# Designing a nanobody against a plasmid stabilization protein

The target was a plasmid stabilization protein from Bacteroidota.

Target sequence: MQVIWTESAKLALKEIYNYYKRKASVKVAQKIRLNIFSSTKHLDKQPKMGHVEELLEDKEFEYRYLVEGNYKIIYFIKNKSVFIATVFDTRQSPEKLKKKI

Starting nanobody: QLQLVESGGGLVQAGGSLRLSCTASGSTDTMGWFRQGPGKEREFVASIDWFGDDIYYADSVKGRFTISRDNAKNTLYLQMNSLKSEDTAVYYCAAIPFGSTSTTFQHWGKGTRVTVSS

Backbone model:
């Protein structure tokens, strides 16, 4: 099953990357990016491995999530593909996730 | 799957300049240029990641070639200045898909030919 990063998810990752690049270093930003990519590694063969995101149960898709460090990687399954919807910093209010989706 | 299409190759005089483009059909992380000269093995030229921080050049092209990308257009560029006859080659675009942890380029274009004449 193909794993597809949406434009929203790529922008969310870019914001995270730029934050660590500014606050620490390019090396730290690259490590965070790599860890997030690695966490999605098995979604192609195990698309339901993530937990159902109950905060998004009223939305169009069945959203699921993986946890990597302080981040939830929010995804859904459509047309035999996994779509990465966003990367959410869990140190924010959960209501920001509802508004983002 | 991910498709890569190069353009901009041609005939150019030594000392001249040429700009190559490569358009990707989907999201990519690291993209790169490779080249294969007559009777030679394919060699690395340059690479750039999606974030624009991991930029590498082969020693033979440093200072003469500049790699860049436009993520909004899914397009990779190679600006080639001060061209030499040894730069004559077929130039290939290569990519690693966005989200991959691979360090090996998995997708390749068909190439665009560059000929540098004296």
């Amino acid at each position: 099953m193909q794993v597809i990063w949406t434009e929203s998810a790529k922008l969310a990752l870019k914001e995270i990357y730029n934050y660590y690049k500014r606050k620490a270093s390019v090396k730290v930003a690259q490590k965070i990016r790599l860890n997030i990519f690695s966490s999605t590694k098995h979604l192609d063969k195990q698309p339901k491995m993530g937990h159902v995101e109950e905060l998004l149960e009223d939305k169009e898709f069945e959203y699921r999530y993986l946890v990597e460090g302080n981040y939830k990687i929010i995804y859904f399954i459509k047309n035999k593909s996994v779509f990465i919807a966003t990367v959410f910093d869990t140190r924010q209010s959960p209501e920001k996730l509802k508004k983002k989706i | 799957q991910l498709q890569l299409v190069e353009s901009g190759g041609g005939l150019v005089q030594a000392g001249g300049s040429l700009r190559l483009s490569c358009t990707a059909s989907g999201s990519t992380d690291t993209m790169g240029w490779f080249r294969q000269g007559p009777g030679k093995e394919r060699e690395f030229v340059a690479s750039i990641d999606w974030f624009g921080d991991d930029i590498y050049y082969a020693d033979s092209v440093k200072g003469r070639f500049t790699i860049s990308r436009d993520n909004a257009k899914n397009t990779l560029y190679l600006q080639m200045n001060s061209l030499k006859s040894e730069d004559t080659a077929v130039y290939y675009c290569a990519a690693i898909p966005f989200g991959s942890t691979s360090t090996t380029f998995q997708h390749w274009g068909k190439g665009t030919r560059v000929t540098v004449s004296s």

Nothing was measured in a lab: every structure and every outcome here is a computed prediction.

## 1. I96R

The first substitution put arginine in place of the nanobody's I96, which sat at the base of the third binding loop (CDR3) without a stable contact to the target. The calculation strongly favored it, and the mutant became the baseline, the best design so far.

R96 made no stable contact either, but the salt bridge to target R33 passed from binder D29 to D49. The new charge may have rearranged nearby loops, although the contacts do not explain so large a gain.

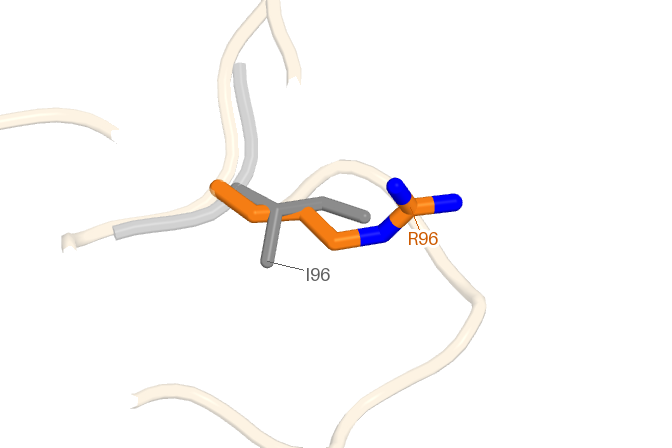
I96R, with the old side chain in gray and the new in orange; target residues, blue in close-ups, are too distant to appear here. These views use one predicted model apiece and draw its polar contacts as dashes; only those that persist from model to model count as bonds in the text.

## 2. F51W

Binder F51, in the second binding loop (CDR2), lay against target L13, K14, Y17 and R33, all on helices. Enlarging it to tryptophan was strongly disfavored.

The nanobody could no longer be placed reliably on the target. With the surrounding sequence unchanged, the larger ring may have lacked room.

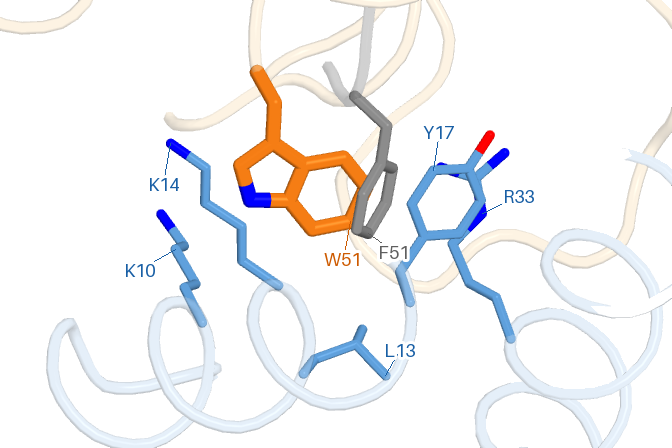
F51W beside target K10, L13, K14, Y17 and R33.

## 3. T103E

Glutamate replaced T103, a CDR3 residue with no lasting target contact. The calculation heavily disfavored this mutant.

No dependable complex emerged, and no lost T103 contact could account for that. An added negative charge might have disturbed the loop's shape.

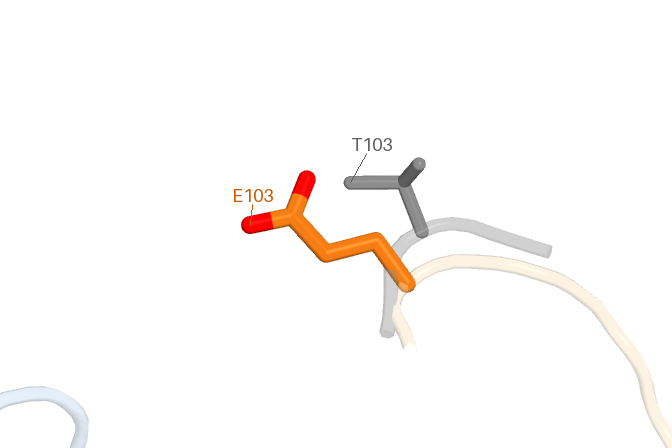
T103E overlaid on the baseline pose, with no target residue near enough to draw.

## 4. G52S

The binder's G52, which had no consistent partner on the target, became serine. The substitution was disfavored, so glycine stayed.

S52 only grazed target Y17, N18 and K21. Binder W50 gained contact with target L11 and a backbone hydrogen bond to K14, but binder D53 lost its hydrogen bond and packing with target Y17. The bridge to target R33 also reverted from binder D49 to D29. Serine allows fewer backbone shapes than glycine and probably shifted the loop, here at a net cost.

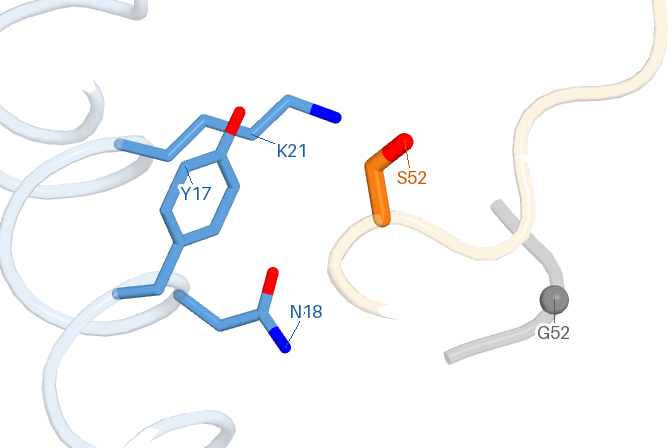
G52S near target Y17, N18 and K21, with the old binder overlaid on the new pose.

## 5. D49Y/F51W/D53M

In the baseline, binder D49 paired with target R33, and F51 rested on the target's helices. Binder D53 formed a salt bridge with target K21, hydrogen-bonded to Y17 and lay against Y17 and V26. Replacing all three was strongly disfavored.

The prediction gave no trustworthy binding mode. Removing two salt-bridging carboxylates while adding bulk is a plausible cause, though F51W had been costly even alone.

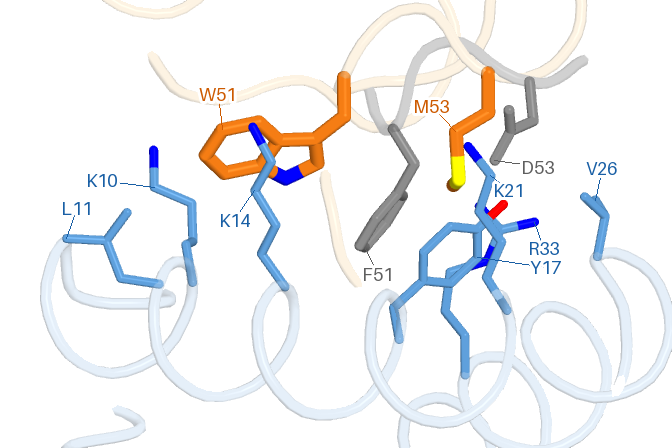
F51W and D53M overlaid on the baseline pose, among target residues including K14, Y17, K21 and R33.

## 6. D53Y

This mutant changed only binder D53, the partner of target Y17, K21 and V26, to tyrosine. The calculation disfavored it by a wide margin.

The nanobody's position became uncertain. Tyrosine can hydrogen-bond, but it is bulky and neutral, so losing the charge pair with target K21 probably mattered.

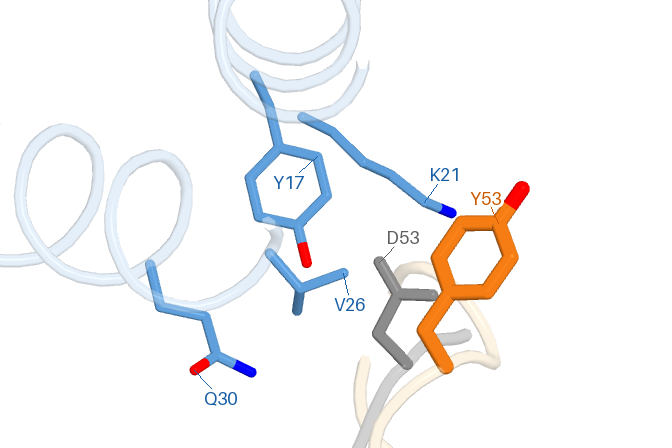
D53Y overlaid on the baseline pose, with target Y17, K21, V26 and Q30.

## 7. D53K

Lysine next took the place of the same aspartate, reversing the charge that faced target K21. This was strongly disfavored as well.

No reliable arrangement was found, perhaps because the two lysines would repel each other. Together with D53Y, the result suggested that this lysine-rich helix suits a short, acidic partner.

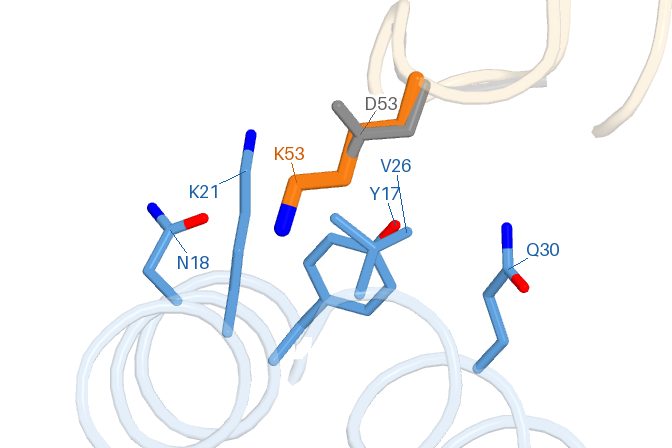
D53K overlaid on the baseline pose, with target Y17, N18, K21, V26 and Q30.

## 8. F51I

Isoleucine replaced binder F51, whose ring touched target L13, K14, Y17 and R33. The calculation sharply disfavored the exchange.

The complex was too uncertain to interpret. Isoleucine is hydrophobic but smaller and branched, and it probably could not cover the surface that a flat aromatic ring did.

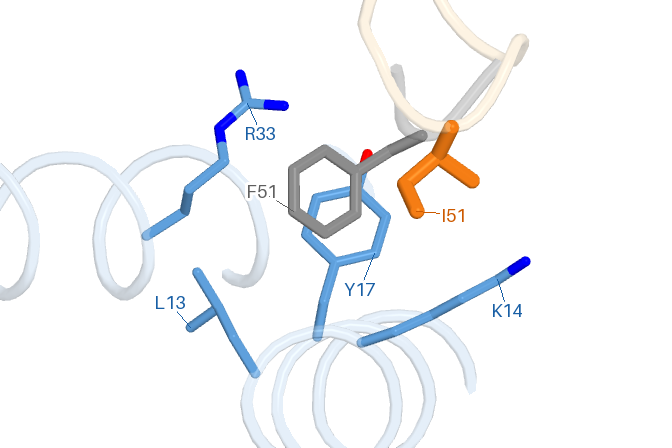
F51I overlaid on the baseline pose, with target L13, K14, Y17 and R33.

## 9. D54N/F98M/G99L

Binder F98 nestled against target W5, K10, L13 and F37. The other two residues made only glancing contacts, D54 with target Q30 and R33, and G99 with target W5 and F37. The triple substitution was strongly disfavored.

It yielded no convincing docking. The lost ring, the lost charge or a leucine crowding CDR3 could each have contributed.

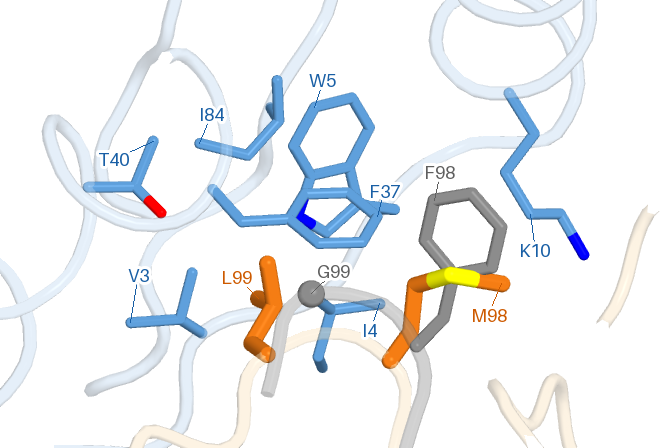
F98M and G99L overlaid on the baseline pose, among target residues including W5, K10 and F37.

## 10. T30R/T103E/F105Y

None of the binder's T30, T103 and F105 touched the target consistently. Changing them to arginine, glutamate and tyrosine was heavily disfavored by the calculation.

The new residues found no stable partners either, while target R33 switched from binder D49 back to D29. T103E, already costly alone, was a reasonable suspect, but the contacts explain little.

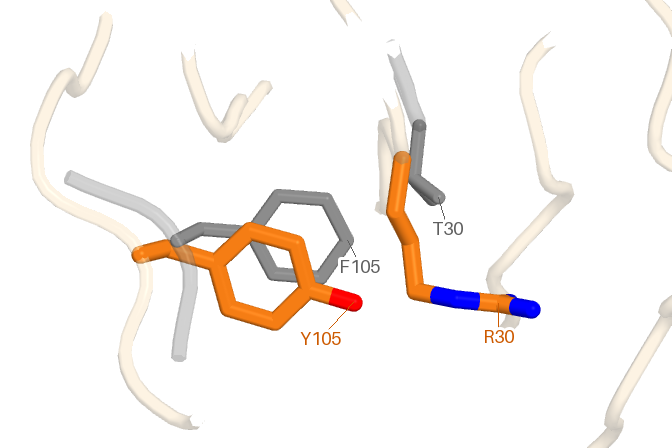
T30R and F105Y, with no target residue close enough to show.

## 11. D49W/F51D/F98M

These substitutions altered binder D49, the partner of target R33, and both phenylalanines that met target L13 and its neighbors. The calculation strongly disfavored the combination.

No well-defined complex remained. Putting a charge into a largely nonpolar contact while giving up a second ring and a salt bridge probably removed too much of the interface.

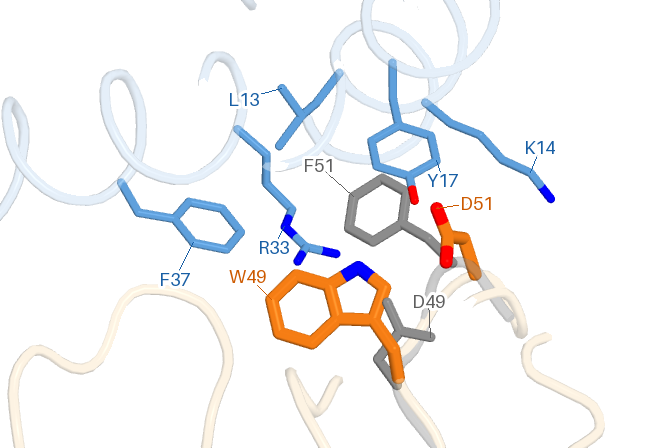
F51D and D49W overlaid on the baseline pose, with target L13, K14, Y17, R33 and F37.

## 12. S27Y/D49Y/D53Y

Tyrosines replaced binder S27, which hydrogen-bonded to target K10, and binder D49 and D53, which bridged to target R33 and K21. This mutant was greatly disfavored.

Its placement was unreliable. Large neutral rings seemed poor substitutes for small polar groups facing positive charges, and D53Y had already been damaging by itself.

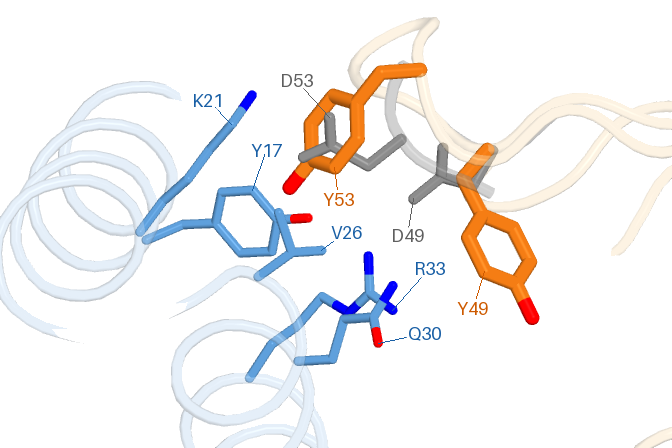
D53Y and D49Y overlaid on the baseline pose, with target Y17, K21, V26, Q30 and R33.

## 13. T30K/F51W/G52S

Lysine, tryptophan and serine replaced binder T30, F51 and G52. Of these, only F51 had steadily touched the target, at L13, K14, Y17 and R33. The calculation favored this mutant, and all three substitutions joined I96R in the baseline.

W51 kept the phenylalanine's partners, reached target F37 and made a backbone hydrogen bond to target N18. S52 brushed target N18 and K21, while K30 had no stable contact. Binder W50 gained a backbone hydrogen bond to target K14, and binder D53 and D54 formed new salt bridges with target K14 and K21, respectively. In exchange, the binder lost S27's packing against target K10, D49's bridge to R33 and D53's hydrogen bond to Y17.

F51W and G52S had each been disfavored alone on the same baseline. Serine may have repositioned the loop so that tryptophan could fit, but T30K was never tested separately, so the credit belongs to the combination.

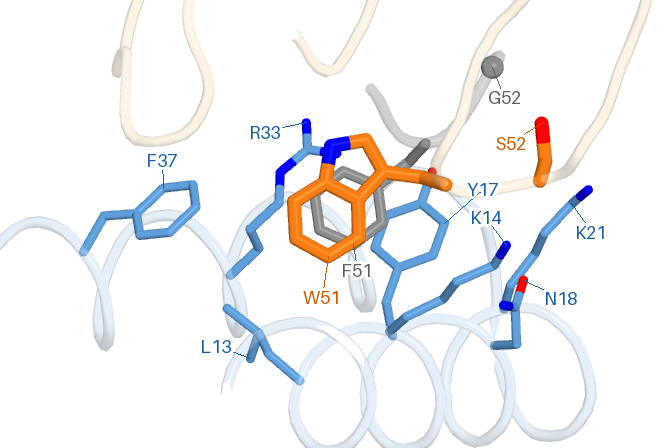
F51W and G52S with target L13, K14, Y17, N18, K21, R33 and F37.

## 14. W51E/S52Q/D53W

Binder W51 now spanned the target's helices, S52 skimmed target N18 and K21, and D53 paired with target K14. Substituting glutamate, glutamine and tryptophan was strongly disfavored.

The prediction settled on no credible complex. The aromatic and acidic positions had effectively traded places, which probably spoiled both the packing and the charge pairing.

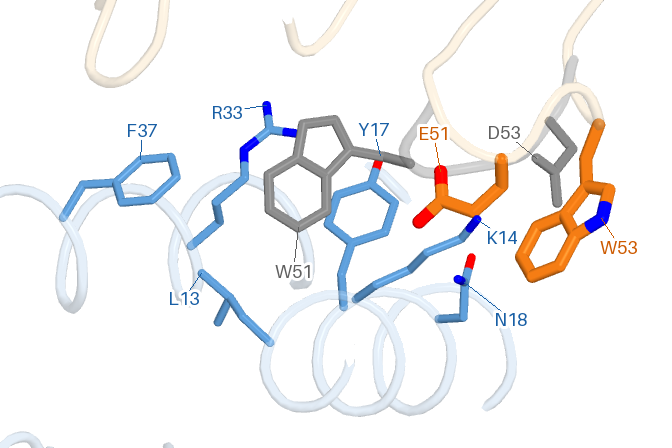
W51E and D53W overlaid on the baseline pose, with target L13, K14, Y17, N18, R33 and F37.

## 15. F98D

Aspartate replaced binder F98, which leaned on target W5, K10 and F37. The calculation heavily disfavored it.

The binding mode became doubtful. A small carboxylate cannot fill the space of a phenyl ring, and it would probably be costly to bury beside two aromatic residues.

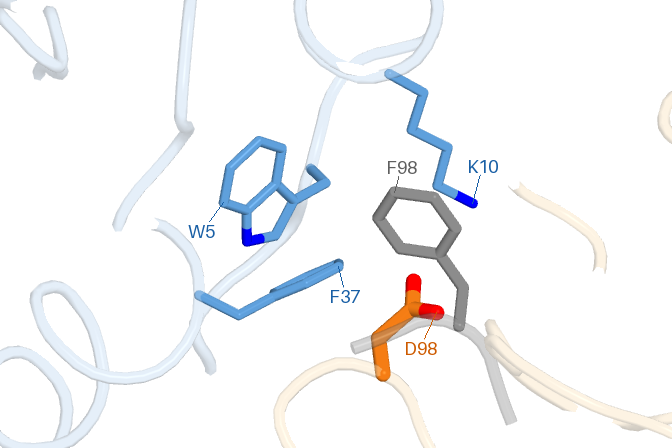
F98D with target W5, K10 and F37.

## 16. S27V/R96Q/F98W

Binder S27 hydrogen-bonded to target K10, R96 lay near the similarly charged target R33, and F98 contacted target W5, K10 and F37. Changing them to valine, glutamine and tryptophan was strongly disfavored, leaving the baseline intact.

W98 kept the same partners, V27 lost the hydrogen bond and scarcely reached target K10, and Q96 had no lasting contact. Any relief from charge repulsion was apparently outweighed. The lost hydrogen bond, the larger ring or an indirect role of arginine could be responsible.

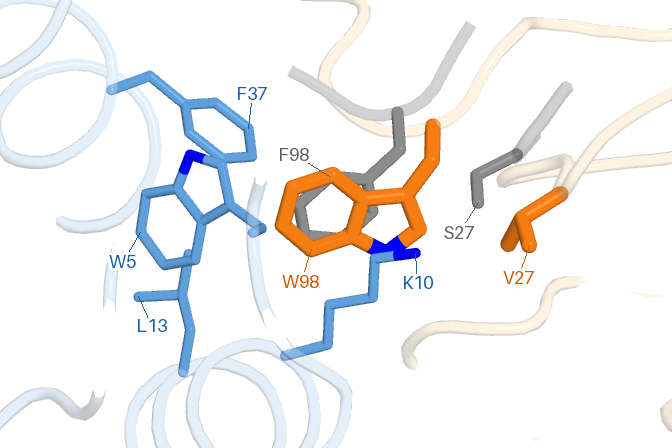
F98W and S27V with target W5, K10, L13 and F37.

## The final design and what the target wants

The best design was mutant 13, carrying T30K/F51W/G52S/I96R. The calculation strongly favored it over the start, although its predicted interface was only moderately confident.

Final nanobody: QLQLVESGGGLVQAGGSLRLSCTASGSTDKMGWFRQGPGKEREFVASIDWWSDDIYYADSVKGRFTISRDNAKNTLYLQMNSLKSEDTAVYYCAARPFGSTSTTFQHWGKGTRVTVSS

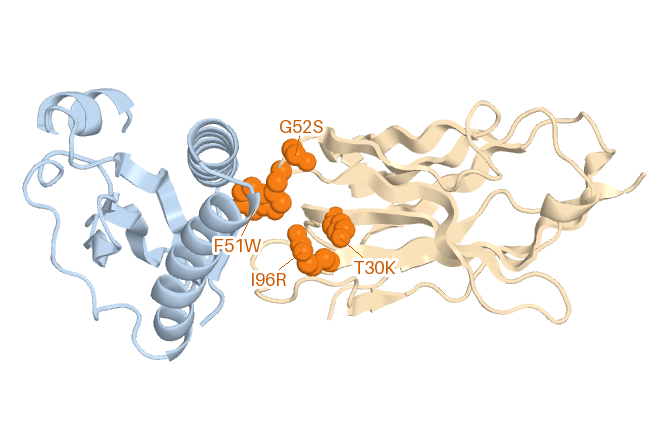
The final complex, with the target in pale blue, the binder in pale orange and side chains that differ from the start as orange spheres.

The predictions favor an aromatic core on the binder: W50 against target K10 and K14, W51 across target L13, K14, Y17, R33 and F37, and F98 against target W5, K10 and F37. Tryptophan at position 51 was favored only alongside T30K and G52S. Binder T101 adds a contact with target L34.

Around that core, they favor small polar or acidic partners for the target's lysines: binder S27 for K10, D53 for K14 and D54 for K21. They also favor arginine over isoleucine at binder position 96, for reasons the contacts leave unclear.

The changes to avoid, according to the predictions, are removing the binder's ring at 51 or 98, putting a bulky or positive side chain at 53, and introducing glutamate at 103.